# Stepwise changes to a nanobody against a Streptomyces STAS domain

The target was a STAS domain-containing protein from Streptomyces.

Target sequence: MTLRVGGEIDLDTAPVLEAEIYAWLRCPPVAVTVDLSSVTFIDCSGLNSLLRSHARAAREHTTVRIGPVSATMDRFLTLVCAMHPLPDDLFQNHGQPVPATAPALLALSIT

Starting nanobody, numbered sequentially along the chain: QVQLVESGGGLVQAGGSLRLSCAASGSSVRNLLVGWYRQAPGKQREVVATSLSGDFTDYADSVKGRFTISRDNDKNTVDLQMNNLKPEDTADYYCRAIWFGRHGGYSDYWGQGTQVTVSS

In silico complex, binder last:
């Protein structure tokens, strides 16, 4: 399933995102792709929530992966990756951009 | 403007311990991506440990199991506990922080460093 996220992911909003992802990881767990193409801001609190969700999914024998990203998100991740390694399997996109025009099964806007 | 001040360096015998501290001002450490780096004489600066926050830390292979990076939000510090020190740990140690702006900008800050000397 694809969870669409828009707006800002920070200390105040990241718990809402994490709770929504965790709901899809319970009985039965579902593989989640997080579409970040509408994210306008993220900080370490937001990234830490995504990393916790990714680790939790592995324990539930499923996946949480980052799909499309906004330009803001791409710049943030590039800078973080230059300083702090991220798990190799965190990202769904393998270098071939695919237009993300299909409707999401579930959308979440975080402001 | 973020400012970083390192402390805790000194001379220690091999097998000993030191605790380095990076005091931040101008921003809460919870908003910063922080790392400890070191530079031995005649060598390139290398990463020692990084912290995104709480549970997400990373270490150079040469220090894993001996060094621990930690945060103290009350003191606004990021510390490096160094145990079982070896002569090859002798270097200048630097704190680095990245601050992320809401409009896509970022700022990269370095402290002035603290010297660690490990004698055999």
């Amino acid at each position: 399933m694809t969870l669409r996220v828009g707006g800002e992911i920070d200390l105040d909003t990241a718990p809402v995102l994490e709770a929504e992802i965790y709901a899809w990881l319970r009985c039965p767990p579902v593989a989640v792709t997080v579409d970040l193409s509408s994210v306008t801001f993220i900080d370490c609190s937001g990234l830490n929530s995504l990393l916790r969700s990714h680790a939790r999914a592995a324990r539930e024998h499923t996946t949480v992966r980052i799909g499309p990203v906004s330009a803001t998100m791409d710049r943030f991740l590039t800078l973080v990756c230059a300083m702090h390694p991220l798990p190799d399997d965190l990202f769904q996109n393998h270098g071939q951009p695919v237009p993300a025009t299909a409707p999401a099964l579930l959308a979440l806007s975080i402001t | 403007q973020v400012q970083l001040v390192e402390s805790g360096g000194g001379l220690v015998q091999a097998g000993g311990s030191l605790r380095l501290s990076c005091a931040a001002s101008g921003s809460s450490v919870r908003n910063l991506l922080v790392g400890w780096y070191r530079q031995a004489p005649g060598k390139q600066r290398e990463v020692v440990a990084t912290s995104l926050s709480g549970d997400f830390t990373d270490y150079a292979d040469s220090v894993k199991g001996r060094f621990t990076i930690s945060r103290d939000n009350d003191k606004n510090t990021v510390d490096l506990q160094m145990n079982n020190l070896k002569p090859e740990d002798t270097a200048d140690y630097y704190c680095r922080a990245i601050w992320f702006g809401r409009h896509g900008g970022y700022s990269d800050y370095w402290g002035q460093g603290t010297q660690v000397t490990v004698s055999s």

All structures and outcomes here were computed rather than measured, with each effect judged by comparing predicted interfaces.

## Step 1: L52H

The binder's L52, in CDR2, lay against target L47 and H84. Put simply, changing it to histidine made the binder stick far less tightly in the prediction, and the starting design remained the running best.

The variant could not be placed on the target with confidence. A rigid, polar ring probably suited this partly greasy site poorly.

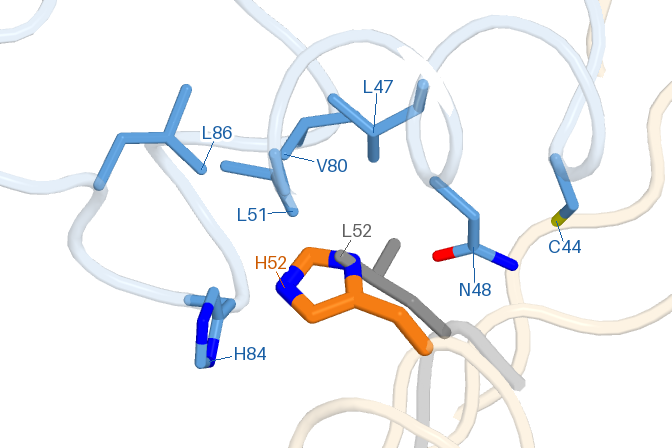
L52H near target L47, N48 and H84, with the old side chain gray, the new one orange and target residues blue. The close-ups each come from a single predicted structure, whose polar contacts are dashed; the description keeps to bonds found in a majority of the models.

## Step 2: L52M

The L52M variant, built from the running best, replaced the same leucine beside target L47 and H84. It was predicted to be the weaker binder and was dropped.

Methionine kept both neighbors, reached target C44 and made a backbone hydrogen bond to target N48, while binder R96 lost touch with target M83. Hydrophobicity alone was apparently not enough, perhaps because a flexible chain costs more to hold still.

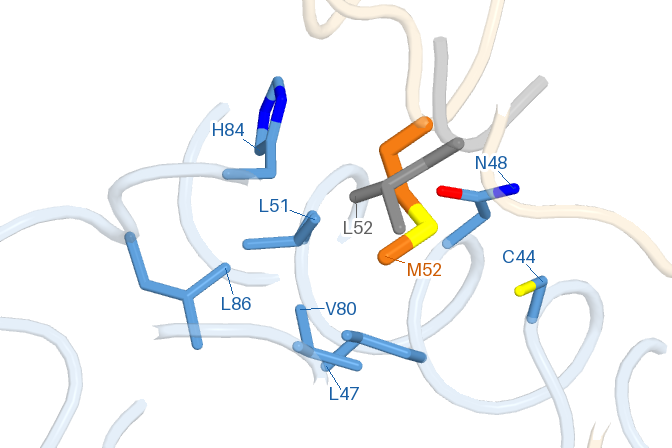
L52M among target C44, L47, N48 and H84.

## Step 3: S51R and L52I

Binder S51 only grazed target H84, while its neighbor L52 leaned on target L47 and H84. With arginine and isoleucine in their places, the complex was predicted to be looser than with the running best, and neither change was kept.

R51 and I52 had the same partners as before. Binder S53 now met target N48, and binder I98 met target M83. These contacts did not explain the decline, and the two changes could not be separated.

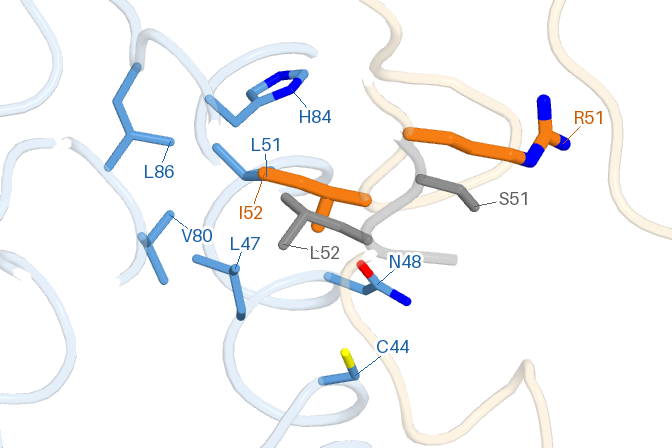
L52I and S51R, with target L47, N48, L51 and H84.

## Step 4: L52F

Here phenylalanine replaced the binder's leucine at target L47 and H84. The predicted interaction was severely undermined, and the change was discarded.

As with histidine, no reliable binding mode emerged. Both rings had fared worse than the aliphatic substitutes, which suggested a tight space best matched by leucine's size and shape.

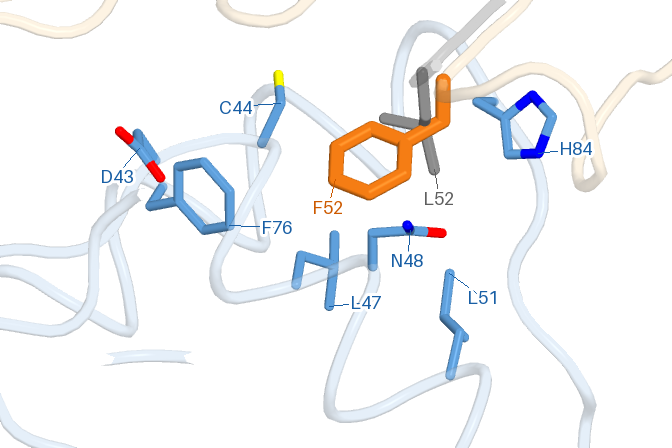
L52F near target C44, L47, F76 and H84.

## Step 5: I98L and G104W

In CDR3, binder I98 brushed target M83, and the backbone of G104 hydrogen-bonded to target R75. The predicted call on I98L with G104W was enhanced binding, and this variant became the running best.

L98 settled onto target M83. W104 gave up the hydrogen bond but spread across target T40, F41, I42, T72, M73 and F76. Binder L33 also gained target H84, and binder L52 gained target C44. Extra buried nonpolar surface was the likely benefit, though neither change was tested alone.

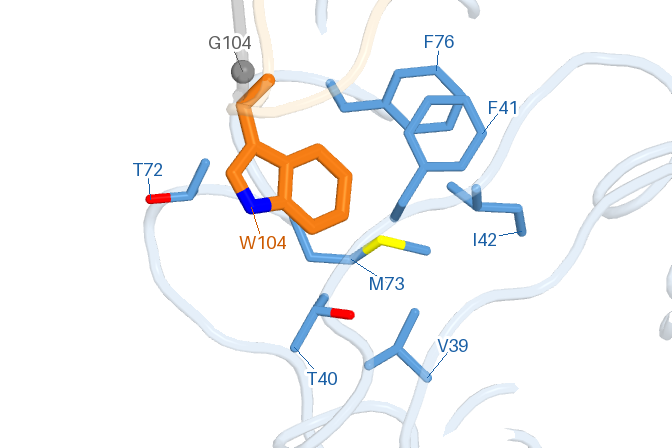
G104W with target T40, F41, I42, T72, M73 and F76.

## Step 6: G101S

Binder G101, also in CDR3, made only glancing contact with target F41. Serine here made the binder stick more tightly in the model, so G101S joined the running best.

S101 hardly touched F41 either. Instead, binder F100 picked up target D43, while W104 came away from target T40, F41 and I42. Serine may have restricted the loop to a more useful shape, but the contacts alone did not account for the gain.

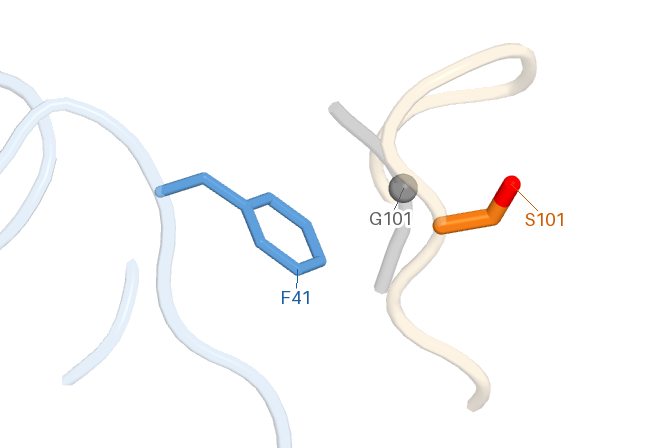
G101S beside target F41.

## Step 7: S53N

The S53N variant altered a CDR2 serine that just skimmed target N48. It was computed to be a weaker binder than the running best, so serine stayed.

N53 rested more fully against N48, but no hydrogen bond appeared. Partly burying an amide without a partner may have cost more than the contact returned.

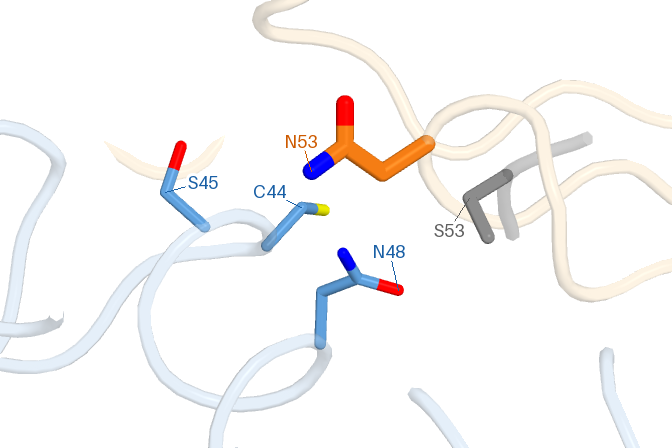
S53N with target C44, S45 and N48.

## Step 8: T57H

Binder T57, in CDR2, sat at the fringe of target H84. The complex bearing T57H was predicted to be about as tight as with the running best, and the change was not adopted.

Histidine remained just as peripheral, so the side chain here probably contributed little.

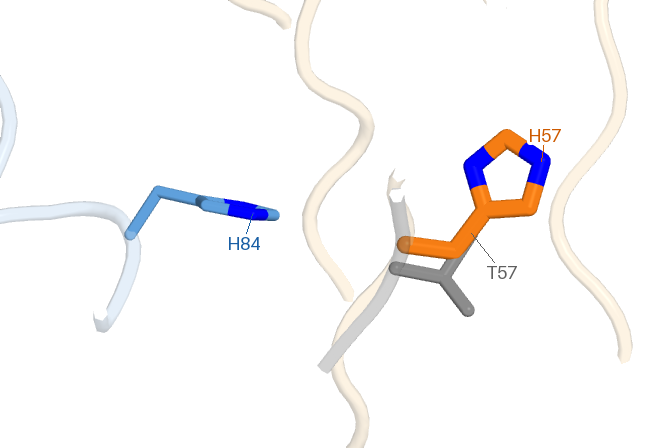
T57H near target H84.

## Step 9: L33V

The binder's L33, in CDR1, nestled against target V80, M83 and H84. With valine in its place, the modelled interaction was badly undermined, and leucine was retained.

V33 reached only M83, and binder F100 lost its hold on target L79. The shorter side chain probably left a gap in the hydrophobic center of the interface.

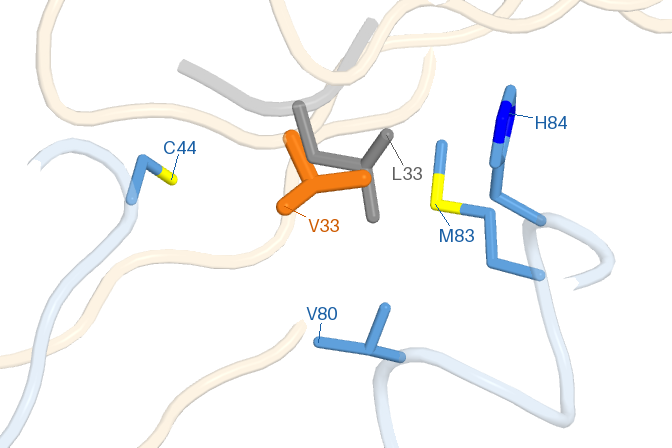
L33V with target V80, M83 and H84.

## Step 10: Y106E

Binder Y106, in CDR3, lay on target L79. Changing it to glutamate was predicted to enhance binding, and Y106E was carried into the running best.

E106 still touched L79 and added a salt bridge to target R75, while binder L52 gained contact with target N48. Glutamate probably suited this spot because its methylenes could cover the leucine while its carboxylate paired with the arginine.

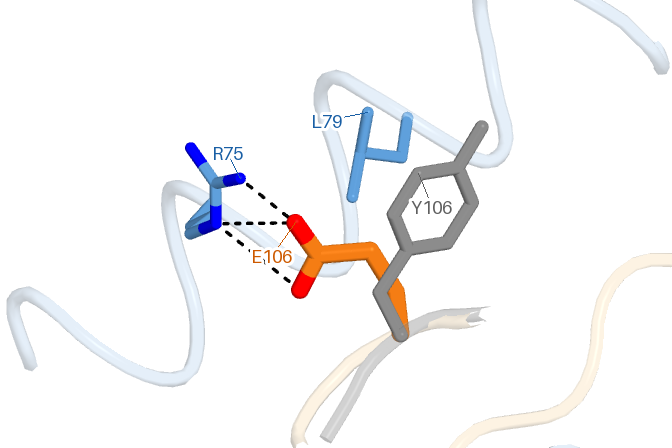
Y106E with target R75 and L79.

## Step 11: S101G and R102G

Binder S101 grazed target F41, whereas R102 lay against target E8 and F41 and formed salt bridges with target E8 and D10. Turning both into glycine made the binder stick far less tightly in the prediction, and the pair was rejected.

The model found no convincing placement. Losing the positive charge at the acidic patch was a plausible cause, but consecutive glycines could also have slackened CDR3, and this variant did not distinguish the two.

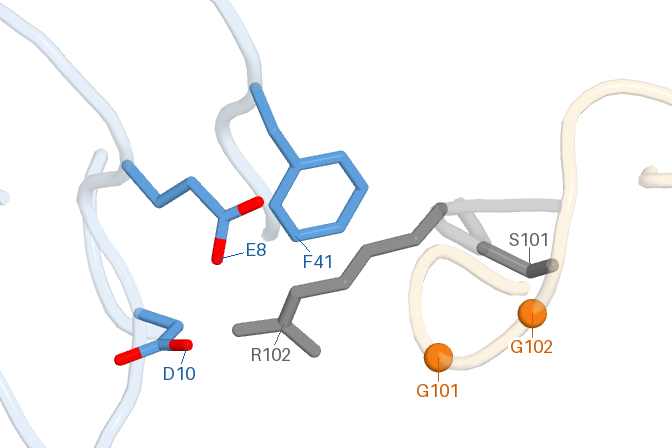
R102G and S101G near target E8, D10 and F41, with the variant laid onto the earlier design's pose.

## Step 12: L33V

This L33V variant was built from the running best that now carried E106, with L33 still against target V80, M83 and H84. It was predicted to be much the weaker binder and was set aside.

Valine again held only M83. This time binder L52 lost target C44 and N48, including a backbone hydrogen bond to the latter. In both backgrounds, then, leucine's reach seemed to support neighboring contacts as well as its own.

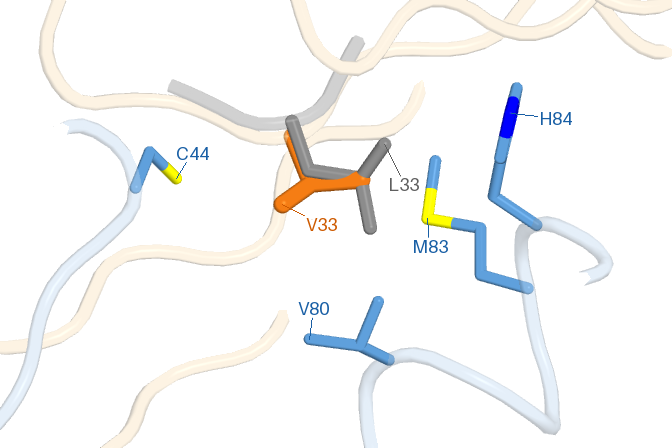
L33V among target C44, V80, M83 and H84.

## Step 13: D58N and R102K

Binder D58, in CDR2, touched target P85, and R102 bridged target E8 and D10 while resting on F41. With D58N and R102K, the predicted complex was little different from the running best, which stood.

N58 stayed on P85. K102 kept F41 and the salt bridge to E8 but not the one to D10, suggesting that a long, positive side chain mattered more than arginine specifically.

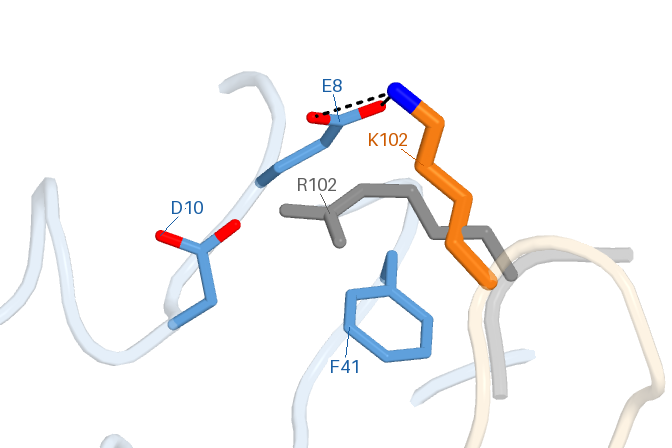
R102K with target E8, D10 and F41.

## Step 14: D55E and D58N

In CDR2, binder D55 had no consistent contact with the target, and D58 lay on target P85. Together, D55E and D58N left the computed interaction essentially undisturbed, and they were not carried forward.

E55 reached target R52 and formed a salt bridge. N58 touched target H84 and P85 and hydrogen-bonded to the P85 backbone. Such polar contacts, if exposed, may merely have replaced equally good ones with water.

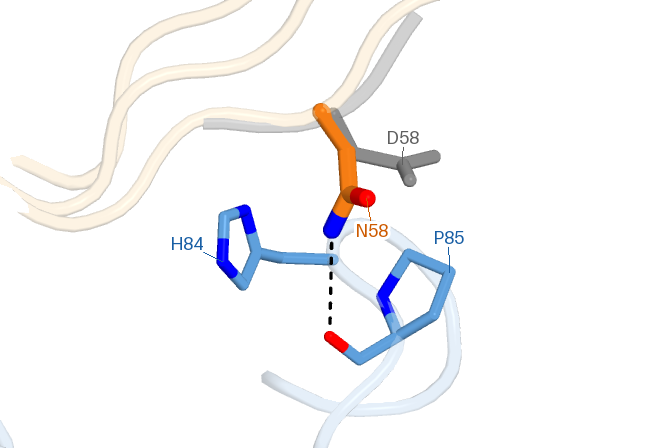
D58N beside target H84 and P85.

## Step 15: G54S

Binder G54, in CDR2, made no lasting contact with the target. G54S was predicted to do next to nothing to binding, and the running best was unchanged.

Serine found no partner either, and the loop apparently had room for it.

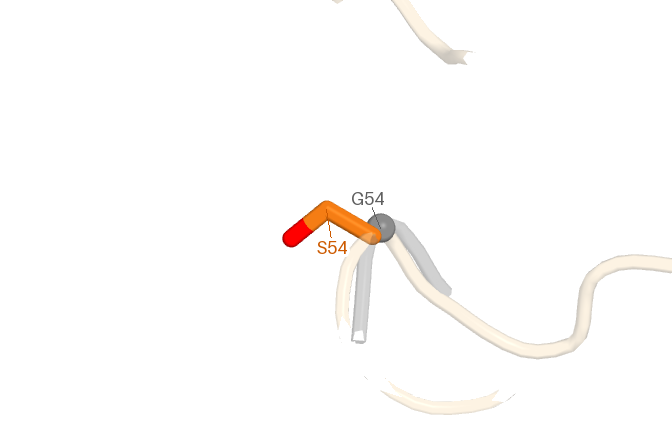
G54S, with no target residue close enough to be drawn.

## Step 16: D58N

Binder D58, resting on target P85, was now changed to asparagine alone. In the model, the binder stuck about as it had before, so aspartate remained.

N58 lay against target H84 and P85, hydrogen-bonding to H84 and to the P85 backbone, without evident profit. This suggested that its earlier companions, R102K and D55E, had also been roughly neutral.

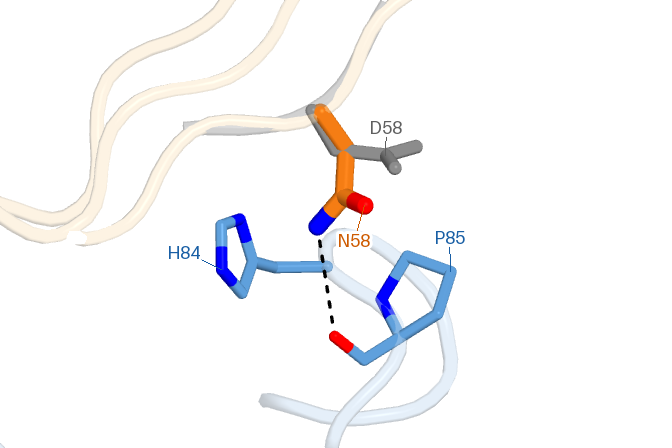
D58N alone, with target H84 and P85.

## Step 17: F56I

The F56I variant replaced a CDR2 ring that covered target L51 and R52. It was expected to bind more weakly than the running best and was not kept.

I56 touched target N48 and L51 but not R52, and binder L52 lost its backbone hydrogen bond to N48. A flat aromatic face probably lay along the arginine better than a branched side chain could.

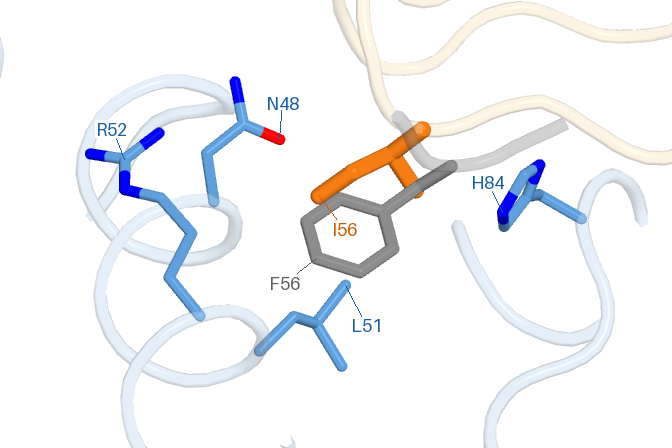
F56I with target N48, L51 and R52.

## Step 18: F100H

Binder F100, in CDR3, was packed among target D43, C44, F76, L79 and V80. The complex bearing F100H was predicted to be looser, so phenylalanine stayed.

H100 kept F76 but shifted toward target F41 and hydrogen-bonded to the backbone of target I42. Binder L98 moved from target M83 to L79 and V80. The polar ring seemed a poorer filling for this hydrophobic site, even with the new bond.

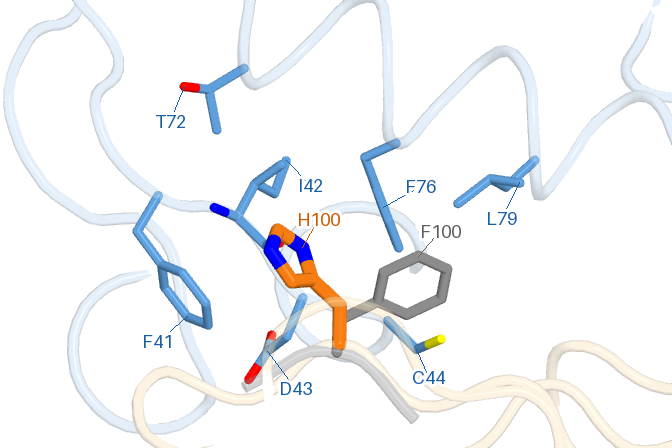
F100H with target F41, I42, F76 and L79.

## The final design

The best design overall came from step 10 and carried I98L, G101S, G104W and Y106E. It was predicted to bind far better than the start, with a confidently modelled interface.

Final sequence: QVQLVESGGGLVQAGGSLRLSCAASGSSVRNLLVGWYRQAPGKQREVVATSLSGDFTDYADSVKGRFTISRDNDKNTVDLQMNNLKPEDTADYYCRALWFSRHWGESDYWGQGTQVTVSS

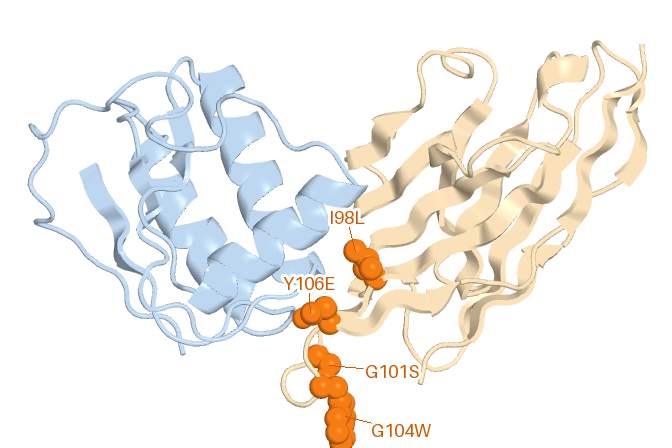
The final complex, with the target pale blue, the binder pale orange and the side chains that differ from the start as orange spheres.

## What this target wants from a binder

The predictions favored close hydrophobic packing on the target's helical surface. Binder L33 covered target V80, M83 and H84, L52 fitted against target C44, L47, N48 and H84, and F100 occupied the site around target F76, L79 and V80. F56 supplied an aromatic face for target L51 and R52. Binder T50, R96 and L98 surrounded target M83, with T50 also hydrogen-bonding to target H84.

They also favored complementary charges in CDR3: arginine, or apparently lysine, at 102 for the target's acidic patch at E8 and D10, and glutamate at 106 for target R75. Serine was preferred to glycine at 101. W104 helped only as part of a pair, as far as was tested, and was not among the final design's main contacts.

The predictions disfavored shortening L33, replacing L52 (especially with a ring), asparagine at 53, isoleucine at 56, histidine at 100, and glycines at both 101 and 102. The changes tried at binder positions 54, 55, 57 and 58 made little difference to predicted binding, even when they added hydrogen bonds or a salt bridge.